# A nanobody against a Phreatobacter recombinase domain-containing protein

The starting design was a 112-residue nanobody, modelled against a recombinase domain-containing protein from Phreatobacter, or possibly one domain of it. Binding was never measured; every structure and outcome here was computed.

Target sequence: MTSGKARDDNEMARALFDGFVDAILPVIRDYLAHGTRDHAAIAEAFNARGIPCWGRERWIATDIRMVLSHGQTRQQASTR

Starting nanobody: EVQLVESGGGLVQAGGSLRLSCVASGILVSKAILAWYRQPPGNERDWVATIIVDLTNYADSVKGRFTVSRDNAKNTLYLQMNSLEPEDTATYYCWDDRRDIWGQGTLVTVSS

Co-folded model of the target and the binder:
Amino acid sequence: MTSGKARDDNEMARALFDGFVDAILPVIRDYLAHGTRDHAAIAEAFNARGIPCWGRERWIATDIRMVLSHGQTRQQASTR
Amino acid sequence: EVQLVESGGGLVQAGGSLRLSCVASGILVSKAILAWYRQPPGNERDWVATIIVDLTNYADSVKGRFTVSRDNAKNTLYLQMNSLEPEDTATYYCWDDRRDIWGQGTLVTVSS
Repeated sequence: MTSGKARDDNEMARALFDGFVDAILPVIRDYLAHGTRDHAAIAEAFNARGIPCWGRERWIATDIRMVLSHGQTRQQASTR
Repeated sequence: EVQLVESGGGLVQAGGSLRLSCVASGILVSKAILAWYRQPPGNERDWVATIIVDLTNYADSVKGRFTVSRDNAKNTLYLQMNSLEPEDTATYYCWDDRRDIWGQGTLVTVSS
């Protein structure tokens, strides 16, 4: 009842987070490419656009950096 | 080519309910950043709600009354609107945030 269900829920949560990062990362990169390089400014732009943040009600600069770091790790893994 | 097609609008009495649909092609609703906007007659478009994966966010004016959901098998986004008020009268649009693509809109008229 508990362990098998908890593991399945953990695998689902990880897949959803990966999907969230994959969906939002191109948007963050577009801001960077067009001159908005301050992570706090990107976070506030997301808040103004109503984009939900993972695990928090509002985006802050740390959330932007976390998404970028997660994307870097995935790219490095694919080049090996 | 990405295309969004809204439907489900119509005339409804205050206090009533409607469900709007947005059928997508060229993208997967499960992977997109999608939003509902509305444009009251003679006014600018106002943000209503955004969904990314299973996360949703709502404008304060619709919280508790409107719910966004999706059916991945039908590649369709829904907006369930309950407890409708005359102020909800607007053309409702589905929008792909990343690609800046709008649907044609569907008119909702709420009469008193």

Residues are numbered sequentially along each chain, without an antibody numbering scheme. The binder's CDR2 lay across a hydrophobic patch, with Ile52, Val53 and Leu55 together covering target Leu16, Phe20, Ala23, Ile24, Pro52 and Trp54. Binder Trp47, Thr50 and Asn57 met the target loop at Gly50 and Pro52, and CDR1 Ile33 rested on target Ile24. In CDR3, Asp97 formed a salt bridge with target Arg49, while Arg98 lay against target Pro26 and Val27.

Each mutant was made from, and compared with, the best design so far, called the incumbent. All substitutions refer to the binder.

## CDR1 and the surrounding contacts

The mutant p.Leu28Thr + p.Leu55Asn + p.Asp97Leu was likely a large setback. Leu28 had made no lasting contact, but Leu55 had covered target Phe20, Pro52 and Trp54, and Asp97 had paired with target Arg49. The mutant had no reliable docked position. Both a polar amide on the hydrophobic patch and the lost charge were plausible causes.

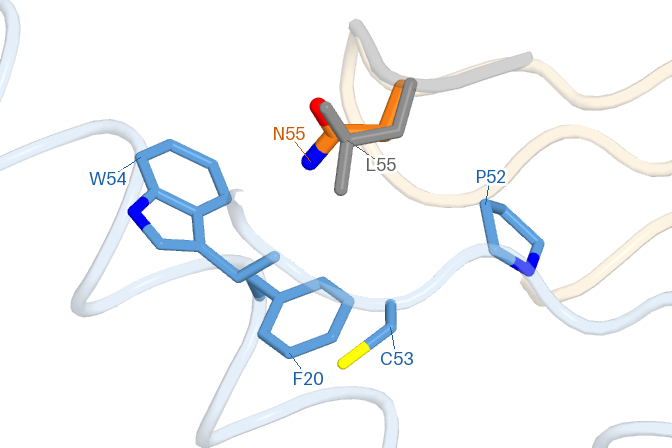
The p.Leu55Asn site beside target Phe20, Pro52 and Trp54, with the old side chain gray, the new one orange and target residues blue. The close-ups each come from a single predicted structure, whose polar contacts are dashed; the description keeps to bonds found in a majority of the models.

With p.Lys31Tyr, the binder was likely on par with the incumbent, which was retained. Lysine and tyrosine each only grazed target Ala23, so this CDR1 position probably lay too far out for an aromatic ring to help.

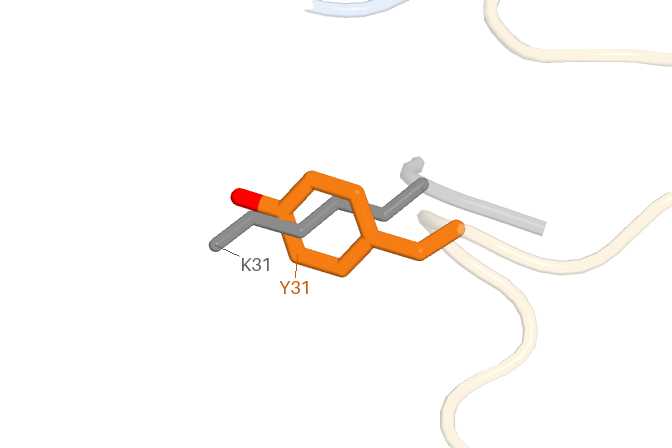
The p.Lys31Tyr site, with no target residue near enough to be drawn.

For p.Ile33Trp, predicted binding suffered greatly. Ile33 had rested on target Ile24, whereas the tryptophan mutant could not be placed with confidence. The indole was probably too bulky for the space beside the target helix.

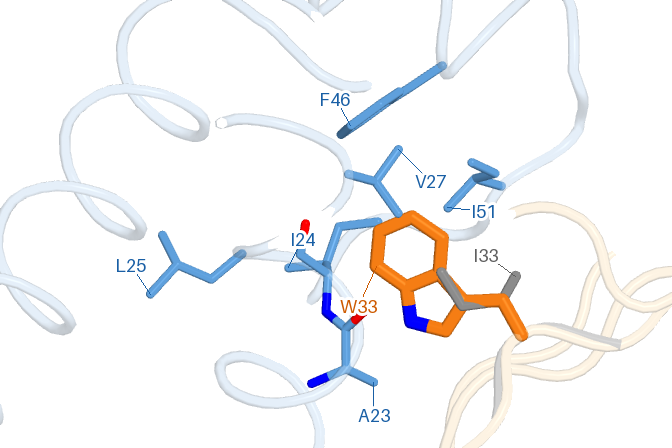
The p.Ile33Trp substitution overlaid on the incumbent's pose, near target Ala23, Ile24, Val27 and Ile51.

## The CDR2 strand

Once p.Thr50Val was made, the binder was expected to grip far more loosely than the incumbent. Thr50 had lain against target Pro52, and valine left the docking uncertain. Valine is nearly threonine's shape, with a methyl replacing the hydroxyl, which suggested that polarity mattered here.

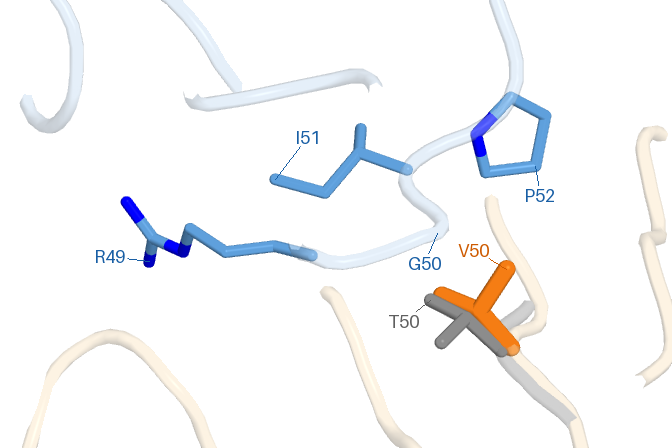
The p.Thr50Val substitution overlaid on the incumbent's pose, near target Arg49, Gly50 and Pro52.

Modelling p.Ile52Pro suggested much poorer binding. Ile52 had bridged the target's helix and loop, touching Phe20, Ala23, Ile24 and Pro52, and no dependable complex emerged without it. Proline has less reach and constrains the backbone, so it may have disturbed both packing and CDR2 shape.

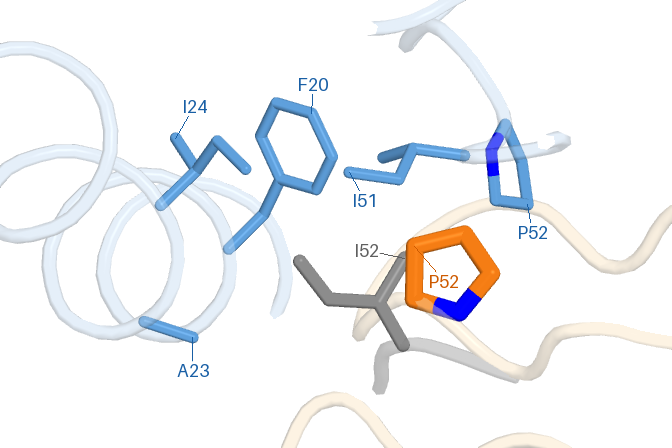
The p.Ile52Pro substitution overlaid on the incumbent's pose, near target Phe20, Ala23, Ile24 and Pro52.

## The residues around target Arg49

The substitution p.Asp97Gln was likely a setback. Aspartate had formed the salt bridge with target Arg49, and the glutamine mutant's placement was uncertain. A neutral amide can accept hydrogen bonds, but it cannot offset arginine's charge.

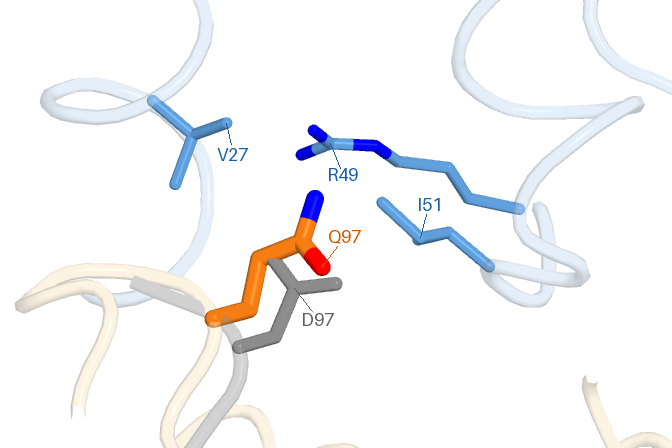
The p.Asp97Gln site beside target Val27, Arg49 and Ile51.

With p.Asp97Ser, the nanobody was likely a far poorer binder than the incumbent. It too lacked a trustworthy pose. Serine is short as well as neutral, and the two results together pointed to the value of a carboxylate facing target Arg49.

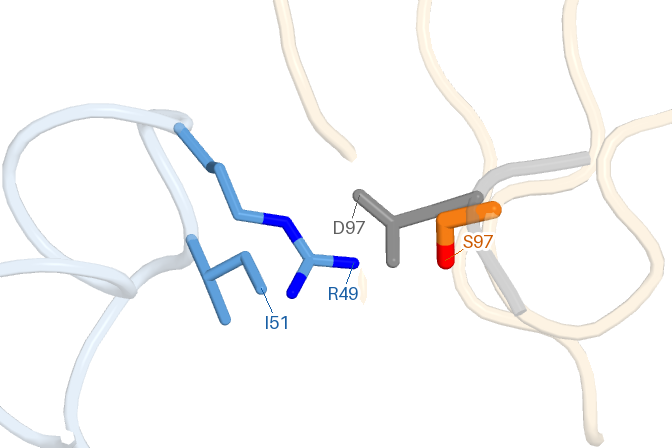
The p.Asp97Ser substitution overlaid on the incumbent's pose, near target Arg49 and Ile51.

For p.Thr50Glu + p.Thr56Phe + p.Asp97Gln, computed binding suffered badly. Thr50 had packed against target Pro52, Thr56 had only brushed it, and Asp97 had held target Arg49. No clear binding mode remained. The fall exceeded that for p.Asp97Gln alone, implicating one or both enlarged CDR2 side chains.

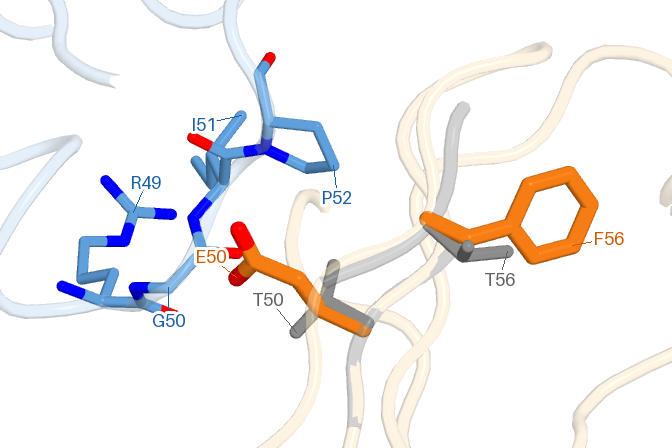
The p.Thr50Glu and p.Thr56Phe substitutions overlaid on the incumbent's pose, near target Arg49, Gly50 and Pro52.

Once p.Ile33Val + p.Thr50Ser + p.Thr56Ile was made, the binder was predicted to grip more tightly, and this mutant became the incumbent. Val33 touched target Ala23 and Ile51, where isoleucine had touched Ile24. Ser50 exchanged threonine's packing on target Pro52 for a hydrogen bond to the backbone of target Arg49. Ile56, like threonine, hardly met the target.

Smaller side chains at 33 and 50 may have let the surfaces settle together, although no substitution could be credited alone. In this design, binder Arg98 also formed a salt bridge with target Asp30.

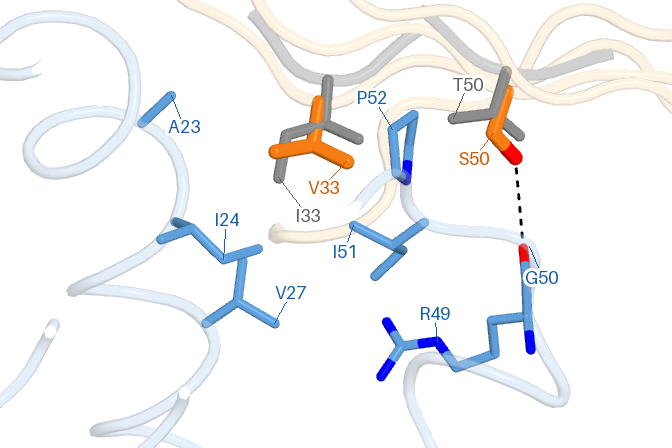
The p.Thr50Ser and p.Ile33Val sites beside target Ala23, Ile24, Arg49, Ile51 and Pro52.

## The hydrophobic patch and its polar border

Modelling p.Leu55Pro + p.Asp97Thr + p.Arg98Lys suggested far weaker binding. The substitutions altered the leucine over target Phe20, Pro52 and Trp54, along with the partners of target Arg49 and Asp30. The complex was left undefined, and although lysine preserved a positive charge, its effect could not be separated from the others.

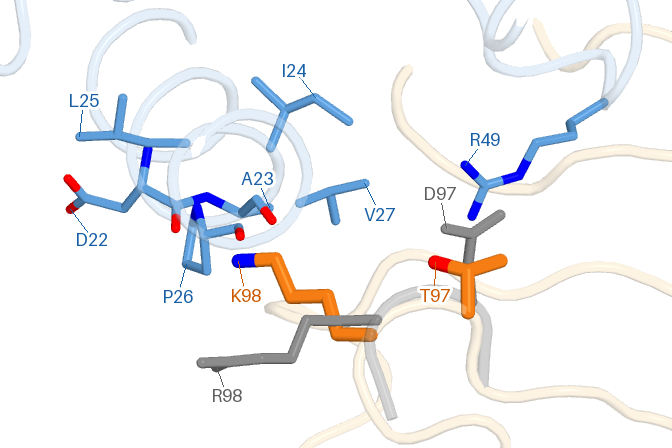
The p.Arg98Lys and p.Asp97Thr substitutions overlaid on the incumbent's pose, near target Pro26, Val27 and Arg49.

The mutant p.Ile52Leu + p.Ile56Thr + p.Asp97Asn was likely a major setback. It changed the branching of the side chain between target Phe20 and Ile24, restored threonine at a marginal contact, and neutralized the partner of target Arg49. It found no convincing pose. The missing charge was a reasonable suspect, given the single substitutions at 97.

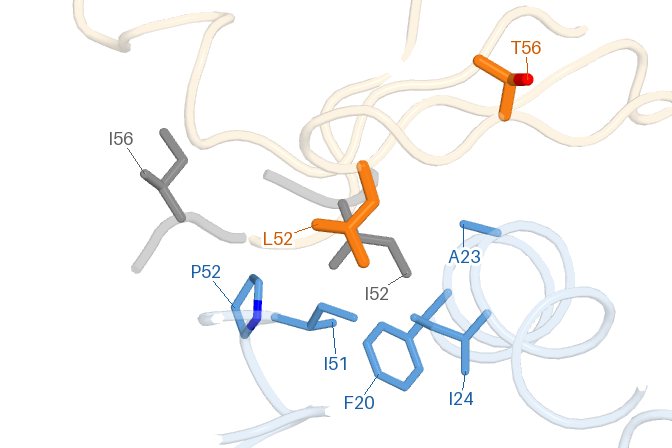
The p.Ile52Leu and p.Ile56Thr sites, with target Phe20, Ala23, Ile24 and Pro52.

With p.Ser50Leu, the nanobody was likely a much poorer binder than the incumbent. Ser50 had hydrogen-bonded to the backbone of target Arg49, and the leucine mutant did not dock reliably. Leucine added bulk and, like valine earlier, lacked a hydroxyl, so the site appeared to suit a small polar residue.

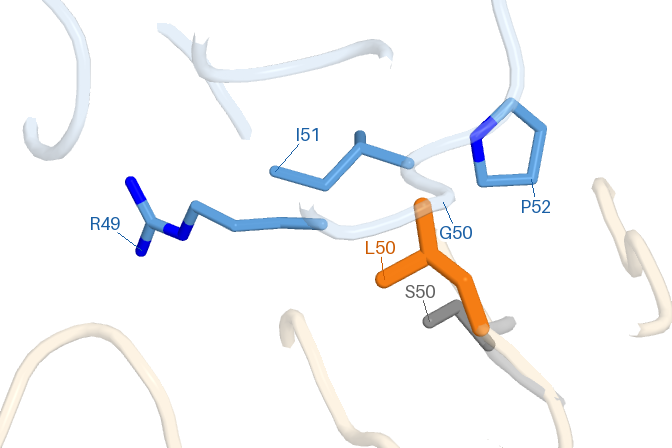
The p.Ser50Leu substitution overlaid on the incumbent's pose, near target Arg49, Gly50 and Pro52.

For p.Leu55Val, predicted binding suffered. Valine still touched target Phe20, Pro52 and Trp54, but the hydrogen bond from binder Ser50 to target Arg49 disappeared. The shorter side chain may have shifted CDR2 enough to disturb a bond several residues away.

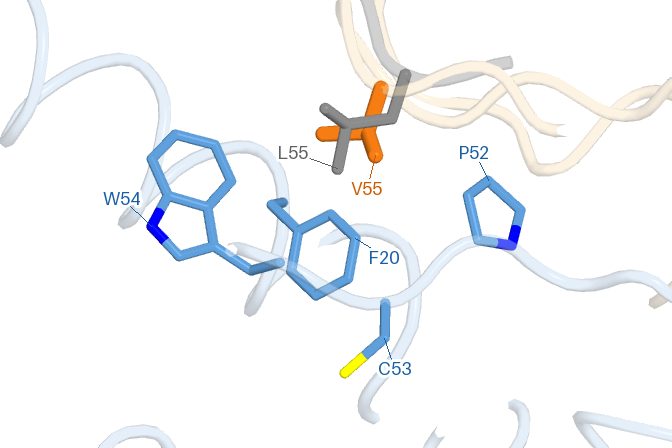
The p.Leu55Val site beside target Phe20, Pro52 and Trp54.

## The target loop and its neighbours

Once p.Asn57Thr was made, the binder was expected to hold on far more loosely. Asn57 had hydrogen-bonded to the backbone of target Gly50 while lying against target Pro52. The mutant's position was unresolved; threonine, though polar, probably lacked the reach and geometry of the amide.

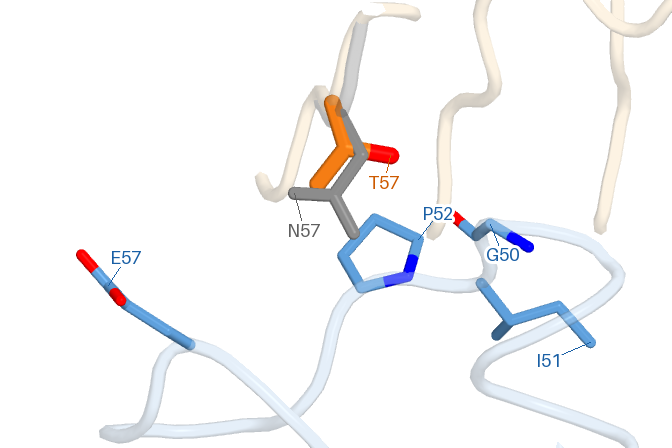
The p.Asn57Thr substitution overlaid on the incumbent's pose, near target Gly50, Ile51 and Pro52.

Modelling p.Trp95Gln suggested much better binding, and the mutant became the incumbent. Trp95, at the base of CDR3, had only skimmed target Arg49, and glutamine made no persistent contact. The contacts therefore did not explain the gain. Removing the bulky ring may have eased crowding or changed how CDR3 sat.

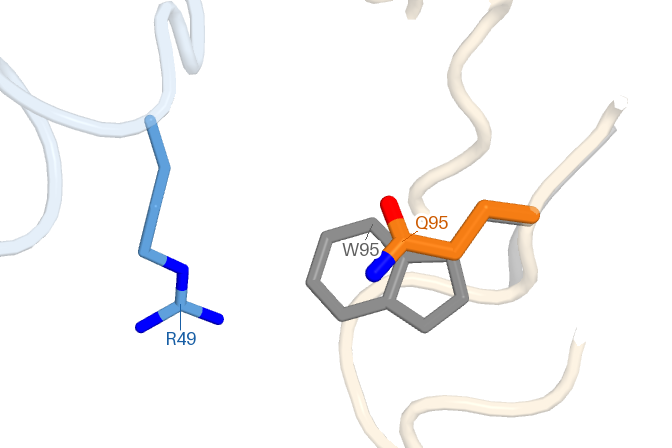
The p.Trp95Gln site beside target Arg49.

The mutant p.Ile52Met + p.Asn57Val + p.Arg98Lys was likely a severe setback, and no credible complex formed. It replaced the central isoleucine with a flexible chain, removed the amide bonded to target Gly50, and shortened the residue spanning target Pro26, Val27 and Asp30. The earlier loss on replacing Asn57 alone made that change a plausible contributor.

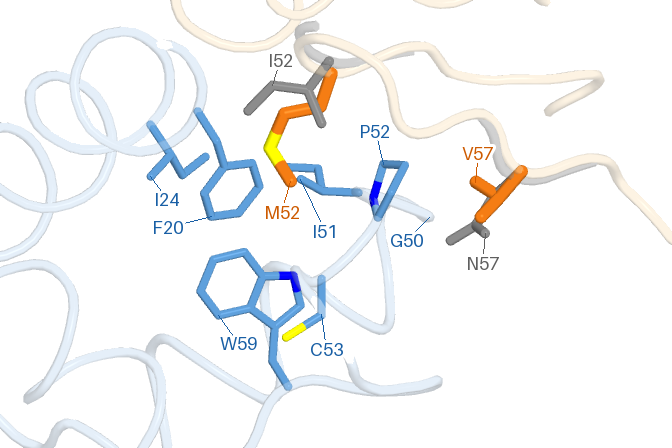
The p.Ile52Met and p.Asn57Val substitutions overlaid on the incumbent's pose, near target Phe20, Ile24, Gly50 and Pro52.

## The helix face around target Phe20

With p.Val33Ser + p.Val53Glu + p.Asp97Thr, the nanobody was likely a far weaker binder than the incumbent. Val33 had by then been resting on target Ile51, Val53 on target Phe20, and Asp97 against target Arg49. The mutant had no well-defined pose. Polar groups on hydrophobic surfaces and the lost ion pair could each have contributed.

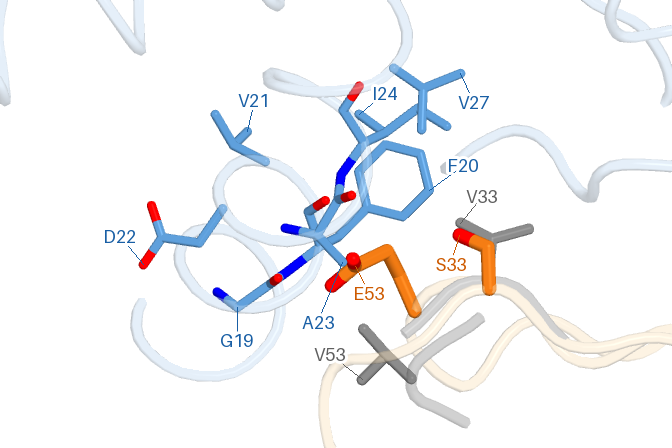
The p.Val53Glu and p.Val33Ser substitutions overlaid on the incumbent's pose, near target Phe20, Ala23 and Ile24.

For p.Ile52Leu + p.Val53Met + p.Asp97Leu, computed binding suffered. Leu52 kept isoleucine's partners, and Met53 reached target Gly19 as well as Phe20. Leu97 packed against target Arg49 and Ile51 in place of the salt bridge. The complex could thus form without Asp97, but the added hydrophobic contact apparently did not repay what was lost.

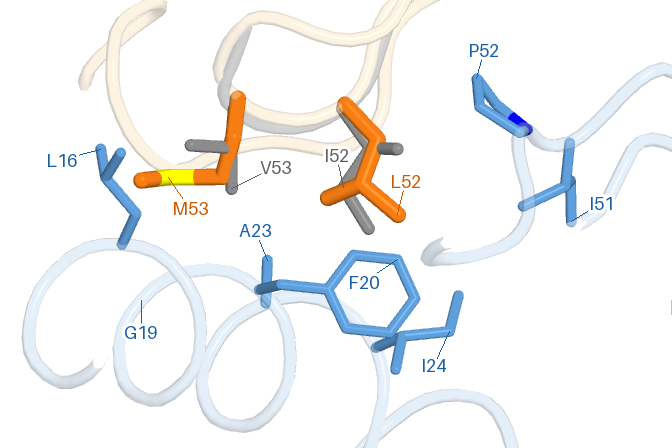
The p.Ile52Leu and p.Val53Met sites beside target Gly19, Phe20, Ala23, Ile24 and Pro52.

Once p.Val53Gly was made, the binder was predicted to grip more loosely than the incumbent. Valine had lain on target Phe20, whereas glycine made no stable contact. Losing the side chain probably uncovered part of that ring and may also have loosened the CDR2 turn.

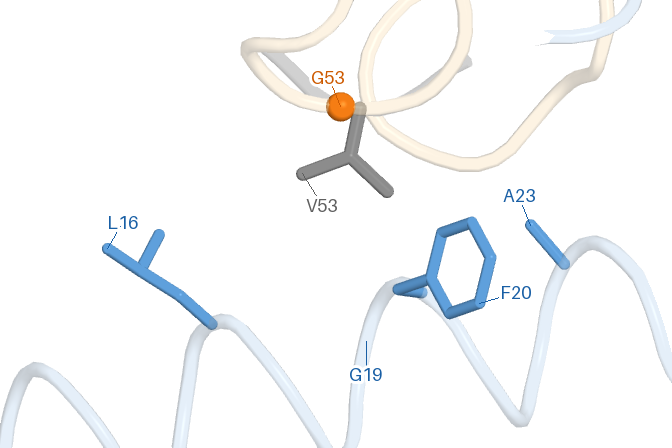
The p.Val53Gly site beside target Leu16, Gly19, Phe20 and Ala23.

## What the target asked of a binder

The best design carried p.Ile33Val + p.Thr50Ser + p.Thr56Ile + p.Trp95Gln. It was predicted to bind far better than the starting nanobody, with a confidently modelled interface.

Final nanobody: EVQLVESGGGLVQAGGSLRLSCVASGILVSKAVLAWYRQPPGNERDWVASIIVDLINYADSVKGRFTVSRDNAKNTLYLQMNSLEPEDTATYYCQDDRRDIWGQGTLVTVSS

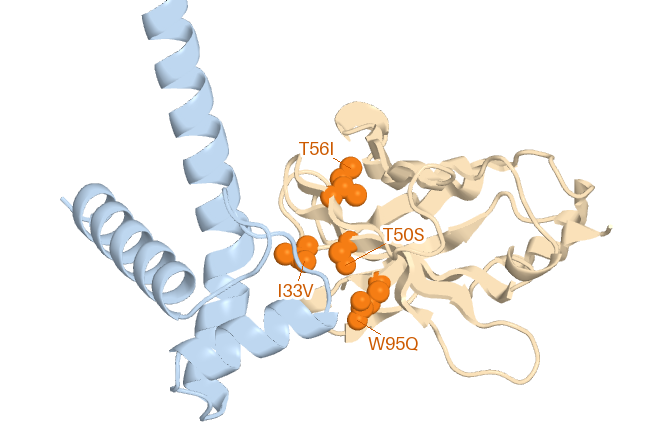
The final complex, with the target pale blue, the binder pale orange and the side chains that differ from the start as orange spheres.

The predictions favored a hydrophobic centre, with binder Ile52, Val53 and Leu55 covering target Phe20 and its neighbours, and Val33 on target Ile51. Along the target loop, where binder Trp47 also packed, they favored precisely sized polar residues: Ser50 for the backbone of target Arg49 and Asn57 for that of target Gly50. At the border they favored complementary charges, with binder Asp97 facing target Arg49 and Arg98 facing target Asp30, although Arg98 was never changed alone. Glutamine was preferred to tryptophan at binder position 95, while position 31 accepted lysine or tyrosine.

The changes to avoid in the binder, on these predictions, were great bulk at 33, nonpolar side chains at 50, proline at 52, shorter side chains at 53, 55 or 57, and loss of the negative charge at 97.